Minibinder mutations against a Dysgonomonas thioredoxin-dependent peroxiredoxin

Target sequence: MINLSNLLNNLKYQISAKLPEHINKALADSIDDLRLNKIGESALQTGDTLPSFALSNTRGEIIEADAILKDNDRLIIAFFRGSWCPYCNLEMKALEKVLPQIKAKQTSLVTISPQVVEKNAEMSTETPFGFDILSDTDNKYAKELGIAFDLQDFVIPYYRQLGINLSEYNGNDDNSLPIPAVFVIDKNRTIIFSCIDVDYTKRVNIDELLNSL

Starting binder: MEEVVLLTKEQIKELMEIKEKLEGKASKEEIIKALVKYLRDKGLLQAPPGEQNVPVYVNIYDSDNIFKKPVKVKDVKNLQELFEFVEEIYNQ

Here is the predicted structure of the unmutated complex.
Amino acid sequence: MINLSNLLNNLKYQISAKLPEHINKALADSIDDLRLNKIGESALQTGDTLPSFALSNTRGEIIEADAILKDNDRLIIAFFRGSWCPYCNLEMKALEKVLPQIKAKQTSLVTISPQVVEKNAEMSTETPFGFDILSDTDNKYAKELGIAFDLQDFVIPYYRQLGINLSEYNGNDDNSLPIPAVFVIDKNRTIIFSCIDVDYTKRVNIDELLNSL
Amino acid sequence: MEEVVLLTKEQIKELMEIKEKLEGKASKEEIIKALVKYLRDKGLLQAPPGEQNVPVYVNIYDSDNIFKKPVKVKDVKNLQELFEFVEEIYNQ
């Protein structure tokens, strides 16, 4: 029912119209560079076993993949870049809208970002989400999955011009980010569905995700 | 079909200027049509012309830098509620 792809395309158009053209070009070049360097092509894929995680939610509680899978047939893991990313915020709204359908299929949902607990918690203050938002310190888990990358030196100054200070969100001085990938795993943590695209303006197709459950 | 609409306070002012110029001279329907035209011309609305039952996720910004936190957000059920929200923000 919700058409996330259409919402994201509209959002991209509106953002591009507000940004100076040289920033639009640098952002596009950043995505093209990731493709040319095959970022994400070594990521874990359907049929692989995802490593487990134990990560803090917005209340400081440790959430473990295996604990969730004791009570659920499947787990959706959606990575996002940060609360500063309008595409990520729109994806989280979409996931919240379909969360009842996810739960009806004996499936749980967590989202994961490199942000410190406090920055993830701020996202829930205005819009409480029915799923946990987990902190992946230094992108350690994203690196294990093969979906982390270093933001390119040439685009970093433009992120700063836009007011995006990654160190403030992530609590470190590196500029690594996850691909906003989505994985679905079963009780054995076998990946049964994945969506991995370095183009951060795109996200999972909600109907395809739901059909995978 | 749902829409996302990013508005700066300057664009809110422009919408209200259009409304104020036409008030007393045009019907309510003609005013709404002009406001919708502004949104479409700016690429802020993709819904077919004449469709008014469009849920909208509205984000309001102080400036064109939409990577800063919006100063106000609201989910509205249709275009009428969108323009009511615009007017509410303008009058704050």

All structures and binding effects here are computed, and would need confirming by experiment.

Trial 1. Y57D with F67I is expected to reduce affinity sharply. In the parent sequence, strand residue Y57 lies against target L7, K93 and K97, hydrogen-bonding to K97, while loop residue F67 nestles among target I15, L19, P86, L162 and I164. The variant has no reliable bound model. Shrinking both aromatics probably removes much buried surface, though their effects cannot be separated. The parent sequence stays.

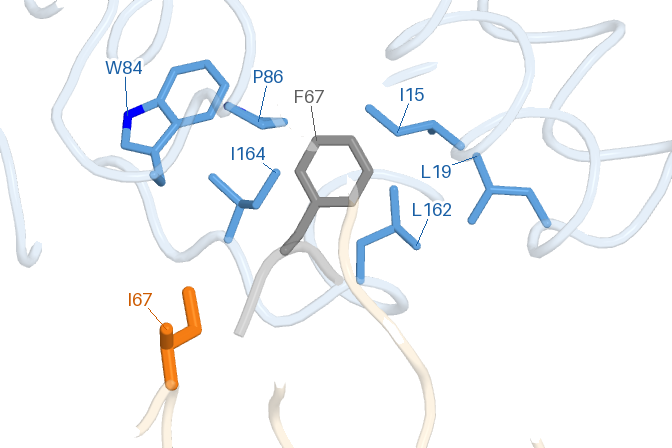
F67I overlaid on the parent pose near target I15, L19, P86, L162 and I164, with the old side chain gray, the new one orange and target residues blue. Each close-up shows one of several predicted models, with close polar atoms joined by dashes; the text goes by what most predictions agree on, which may be fewer bonds.

Trial 2. Q11R, in the binder's first helix, is computed to be strongly unfavorable. Glutamine only grazes target K18, whereas arginine presses against it, bringing two positive charges together. Repulsion may outweigh a new salt bridge between binder D64 and the same lysine. Q11 is retained.

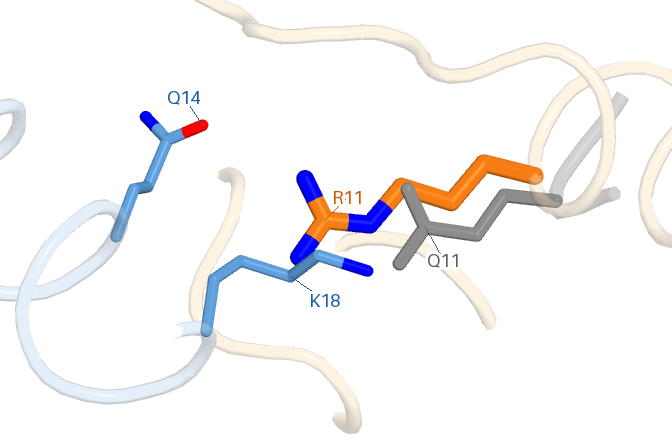
Q11R beside target Q14 and K18.

Trial 3. For I66R, a large loss of affinity is expected. The binder's loop isoleucine rests on target I15 and K18, and with arginine the complex cannot be modelled with confidence. A long, charged side chain plausibly suits neither the hydrophobic I15 nor the positive K18. The mutation is dropped.

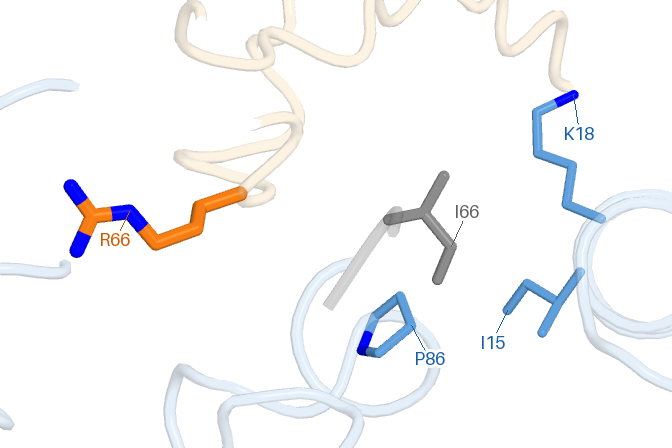
I66R overlaid on the parent pose near target I15, K18 and P86.

Trial 4. Together, V5T and Y57V are computed to be unfavorable. Position 5, in the binder's first strand, only brushes target Q14 with either side chain. V57 still meets target K93 but no longer reaches L7 or K97. Binder L6 gains contact with target K18, while binder E3 and Q46 lose target N10, and binder F67 loses target I15. Removing the tyrosine ring is the likelier cause, although it is not isolated. Neither mutation is kept.

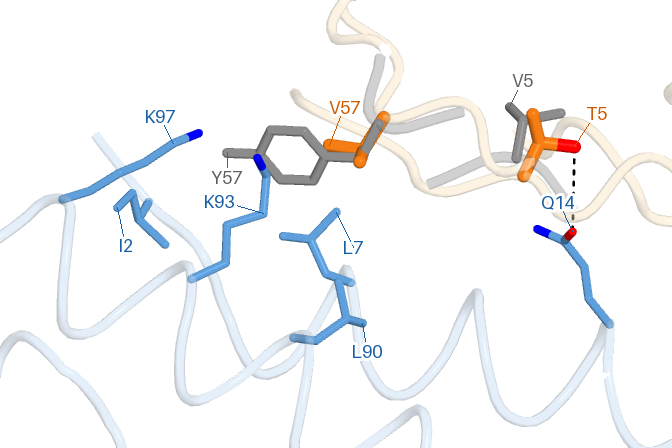
Y57V and V5T with target I2, L7, Q14, L90, K93 and K97.

Trial 5. The loop mutation L44H is expected to reduce affinity. Leucine leans on target Q14. Histidine preserves that contact and adds a hydrogen bond to Q14 and a backbone hydrogen bond with target N10. These contacts do not explain the decline, but they show that extra hydrogen bonds need not improve a prediction. L44 remains.

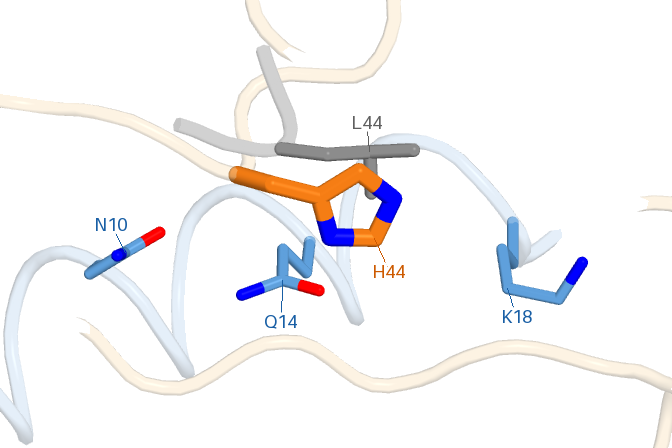
L44H near target N10, Q14 and K18.

Trial 6. Combining E3R with F67S is computed to be highly unfavorable. In the parent sequence, strand residue E3 hydrogen-bonds to target N10, and F67 covers the hydrophobic patch around target L19 and L162. No dependable pose emerges for the variant. A small, polar serine would probably leave that patch uncovered, but the charge reversal at binder position 3 may also contribute. Both mutations are discarded.

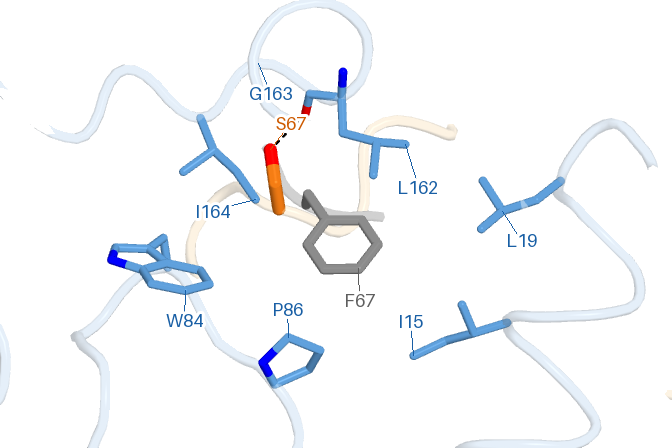
F67S with target I15, L19, W84, P86, L162, G163 and I164.

Trial 7. I66V is expected to enhance affinity. Valine maintains the contacts with target I15 and K18, and nearby binder D64 now also lies against K18. Being one methyl group smaller, valine may let the loop settle more closely while staying nonpolar and uncharged, unlike the arginine tried earlier. This variant becomes the parent sequence.

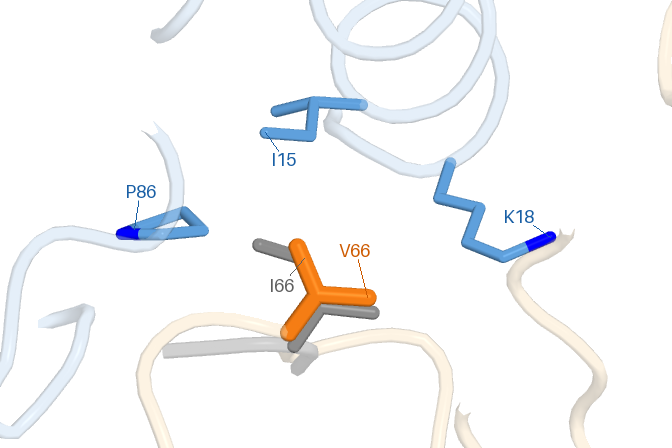
I66V beside target I15, K18 and P86.

Trial 8. Affinity is expected to fall steeply with L6F and D75S. In the binder's first strand, L6 touches target L11 and Q14 and shares a backbone hydrogen bond with Q14. In its third strand, D75 forms a salt bridge with target K93. The variant's placement is uncertain. Phenylalanine may crowd the target helix, and serine cannot supply the negative charge, so either could be responsible. The parent sequence is unchanged.

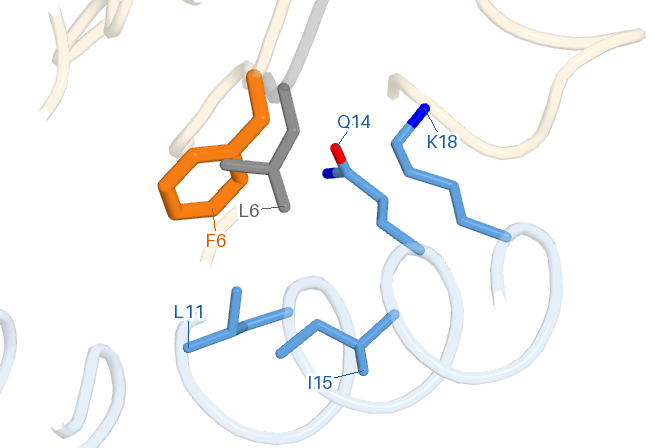
L6F near target L11, Q14, I15 and K18.

Trial 9. The pair V4I and E88K is computed to be favorable. In the parent sequence, strand residue V4 contacts target L7 and L11 and has a backbone hydrogen bond with Q14. Isoleucine keeps these, also reaches N10 and L90, and adds a backbone hydrogen bond with N10, although binder E2 loses its salt bridge to target K97. Position 88, in the binder's third helix, has no lasting target contact before or after. Better filling of the leucine-rich surface is a plausible explanation, but E88K could act indirectly. Both mutations join the parent sequence.

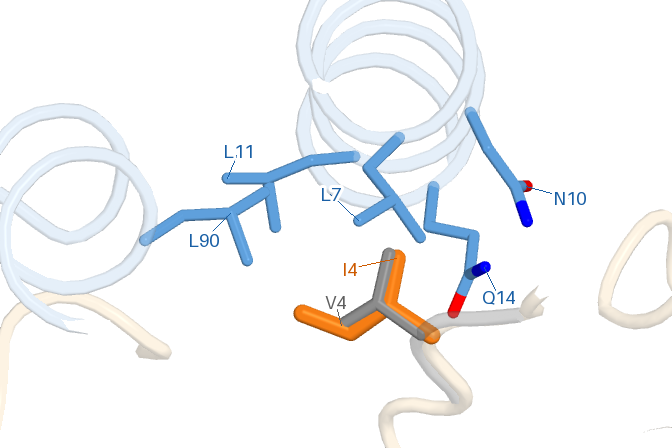
V4I with target L7, N10, L11, Q14 and L90.

Trial 10. K69R with K77E is expected to reduce affinity greatly. Both positions are in binder loops: K69 now has only a glancing contact with target E126, and K77 has no stable one. The variant cannot be placed reliably on the target, a result these sparse contacts do not account for. Neither mutation is carried forward.

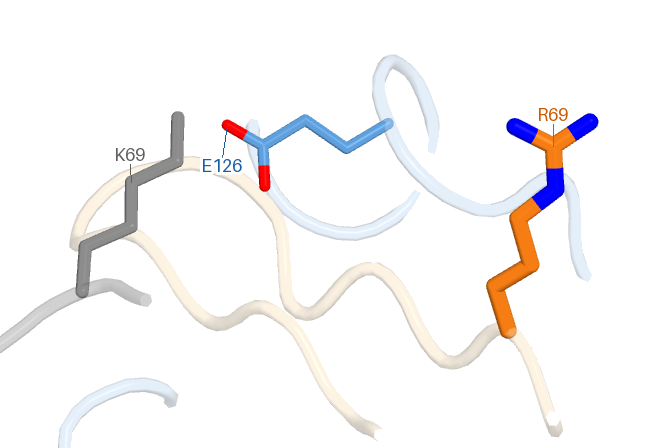
K69R overlaid on the parent pose near target E126.

Trial 11. A strongly unfavorable effect is computed for M16L with Y57R. Position 16, in the binder's first helix, stays out of steady contact. Y57 spans target I2, L7, K93 and K97, whereas arginine only skims L90 and K93. Binder E2 regains its salt bridge to target K97, but binder I4, D64 and D75 lose their contacts with target L7, K18 and K93, respectively. As with aspartate and valine, the missing ring may matter, here perhaps compounded by positive charge near the lysines. A role for M16L is not excluded, and both are dropped.

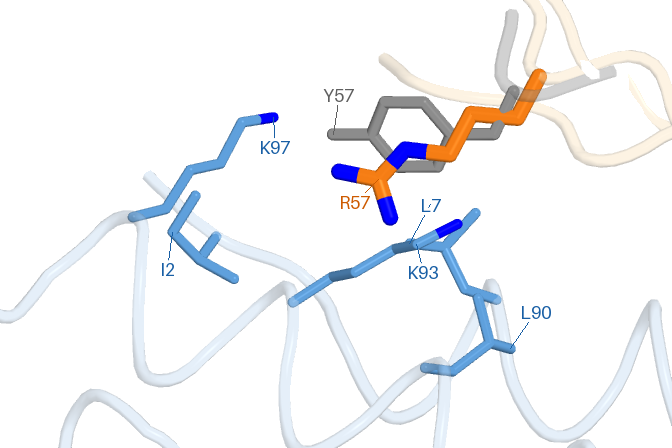
Y57R with target I2, L7, L90, K93 and K97.

Trial 12. Q11N is expected to reduce affinity substantially. In the current parent sequence, binder Q11 hydrogen-bonds to target K18, and the asparagine variant yields no trustworthy pose. The shorter amide may fall short of the lysine. Taken with Q11R, this suggests that the site needs both glutamine's reach and its lack of positive charge. Q11 stays.

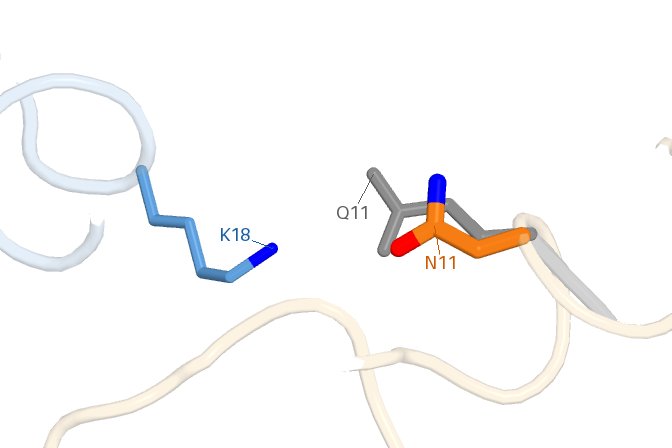
Q11N overlaid on the parent pose near target K18.

Trial 13. N59Q, in the binder's second strand, is computed to be roughly neutral. Neither amide engages the target consistently. Elsewhere, binder M1 picks up target L7, L90 and K93, while binder E2 loses target I2, Y57 loses target L7, and Q11 loses its hydrogen bond to target K18. These shifts may offset one another. The parent sequence keeps N59.

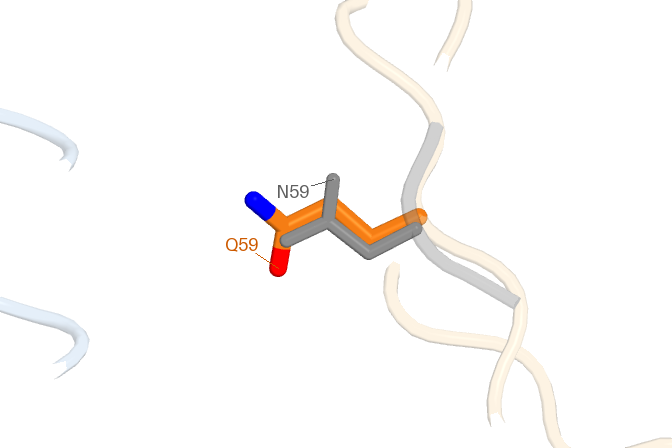
N59Q, with no target residue close enough to be drawn.

Trial 14. On its own, K69R is computed to be very unfavorable. The binder's loop lysine lies just within reach of target E126, and arginine leaves the bound arrangement unresolved. K77E is therefore not needed for the kind of loss seen in trial 10. The contacts offer no clear reason why a charge-preserving swap matters so much. K69 is retained.

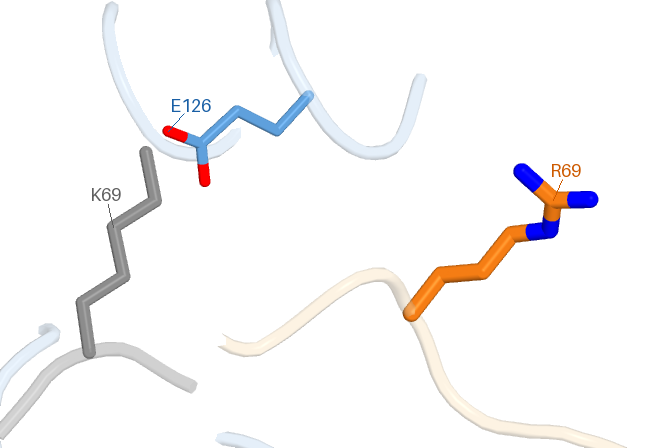
K69R overlaid on the parent pose, with target E126.

Trial 15. D62E with K69R is expected to enhance affinity. Neither loop position holds a steady target contact in the variant, so the faint contact with target E126 disappears. Binder L6 gains target K18, and binder E3 loses its hydrogen bond to target N10. Comparison with trial 14 shows that D62E reverses the outcome when R69 is present, perhaps by altering the loop's shape, though the contacts reveal no mechanism and D62E is untested alone. Both mutations are kept.

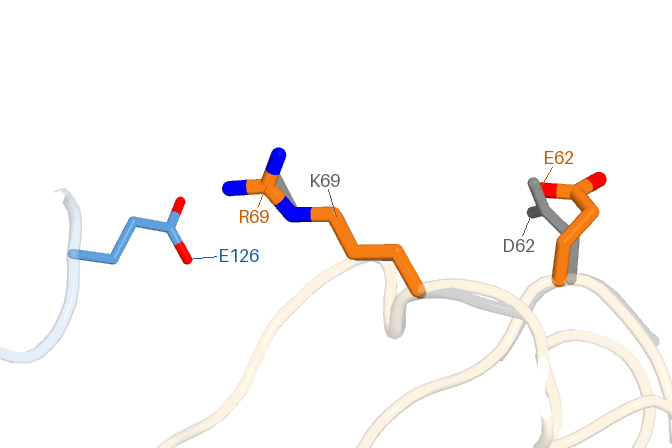
K69R and D62E, with target E126.

The best design is that of trial 15, carrying V4I, D62E, I66V, K69R and E88K. Its interface is modelled with confidence, and its affinity is expected to be much higher than the starting binder's.

Final binder: MEEIVLLTKEQIKELMEIKEKLEGKASKEEIIKALVKYLRDKGLLQAPPGEQNVPVYVNIYESDNVFKRPVKVKDVKNLQELFEFVEKIYNQ

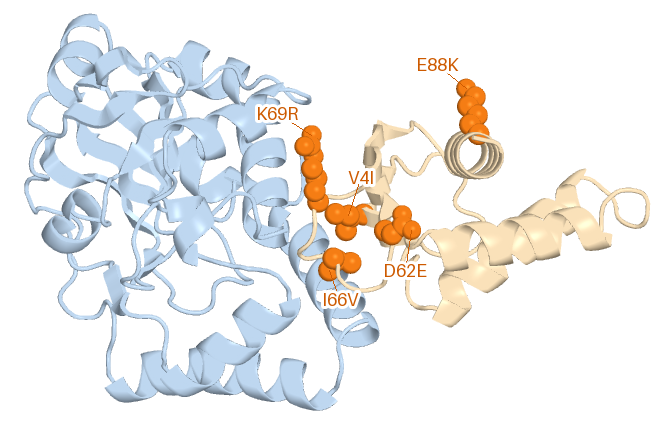
The final complex, with the target pale blue, the binder pale orange and side chains that differ from the start shown as orange spheres.

For this target, the predictions favor aliphatic side chains at binder positions 4 and 6, covering target L7, L11 and L90, with backbone hydrogen bonds to Q14 and K18. They favor a small nonpolar residue at binder 66 against target I15 and K18, glutamine at binder 11 to hydrogen-bond with K18, and leucine over histidine at binder 44 beside target Q14. Two aromatics appear to anchor the interface: binder F67 on target I15, L19, P86, L162 and I164, and binder Y57 across target I2, L7, K93 and K97. Their replacements all fare worse, though always alongside another mutation. In supporting roles, binder D75 pairs with target K93, and binder N65 hydrogen-bonds to the backbone of target L162.

The predictions argue against placing positive charge near target K18 or K93, shortening binder Q11 and giving up either aromatic ring. They also disfavor binder R69 unless E62 accompanies it.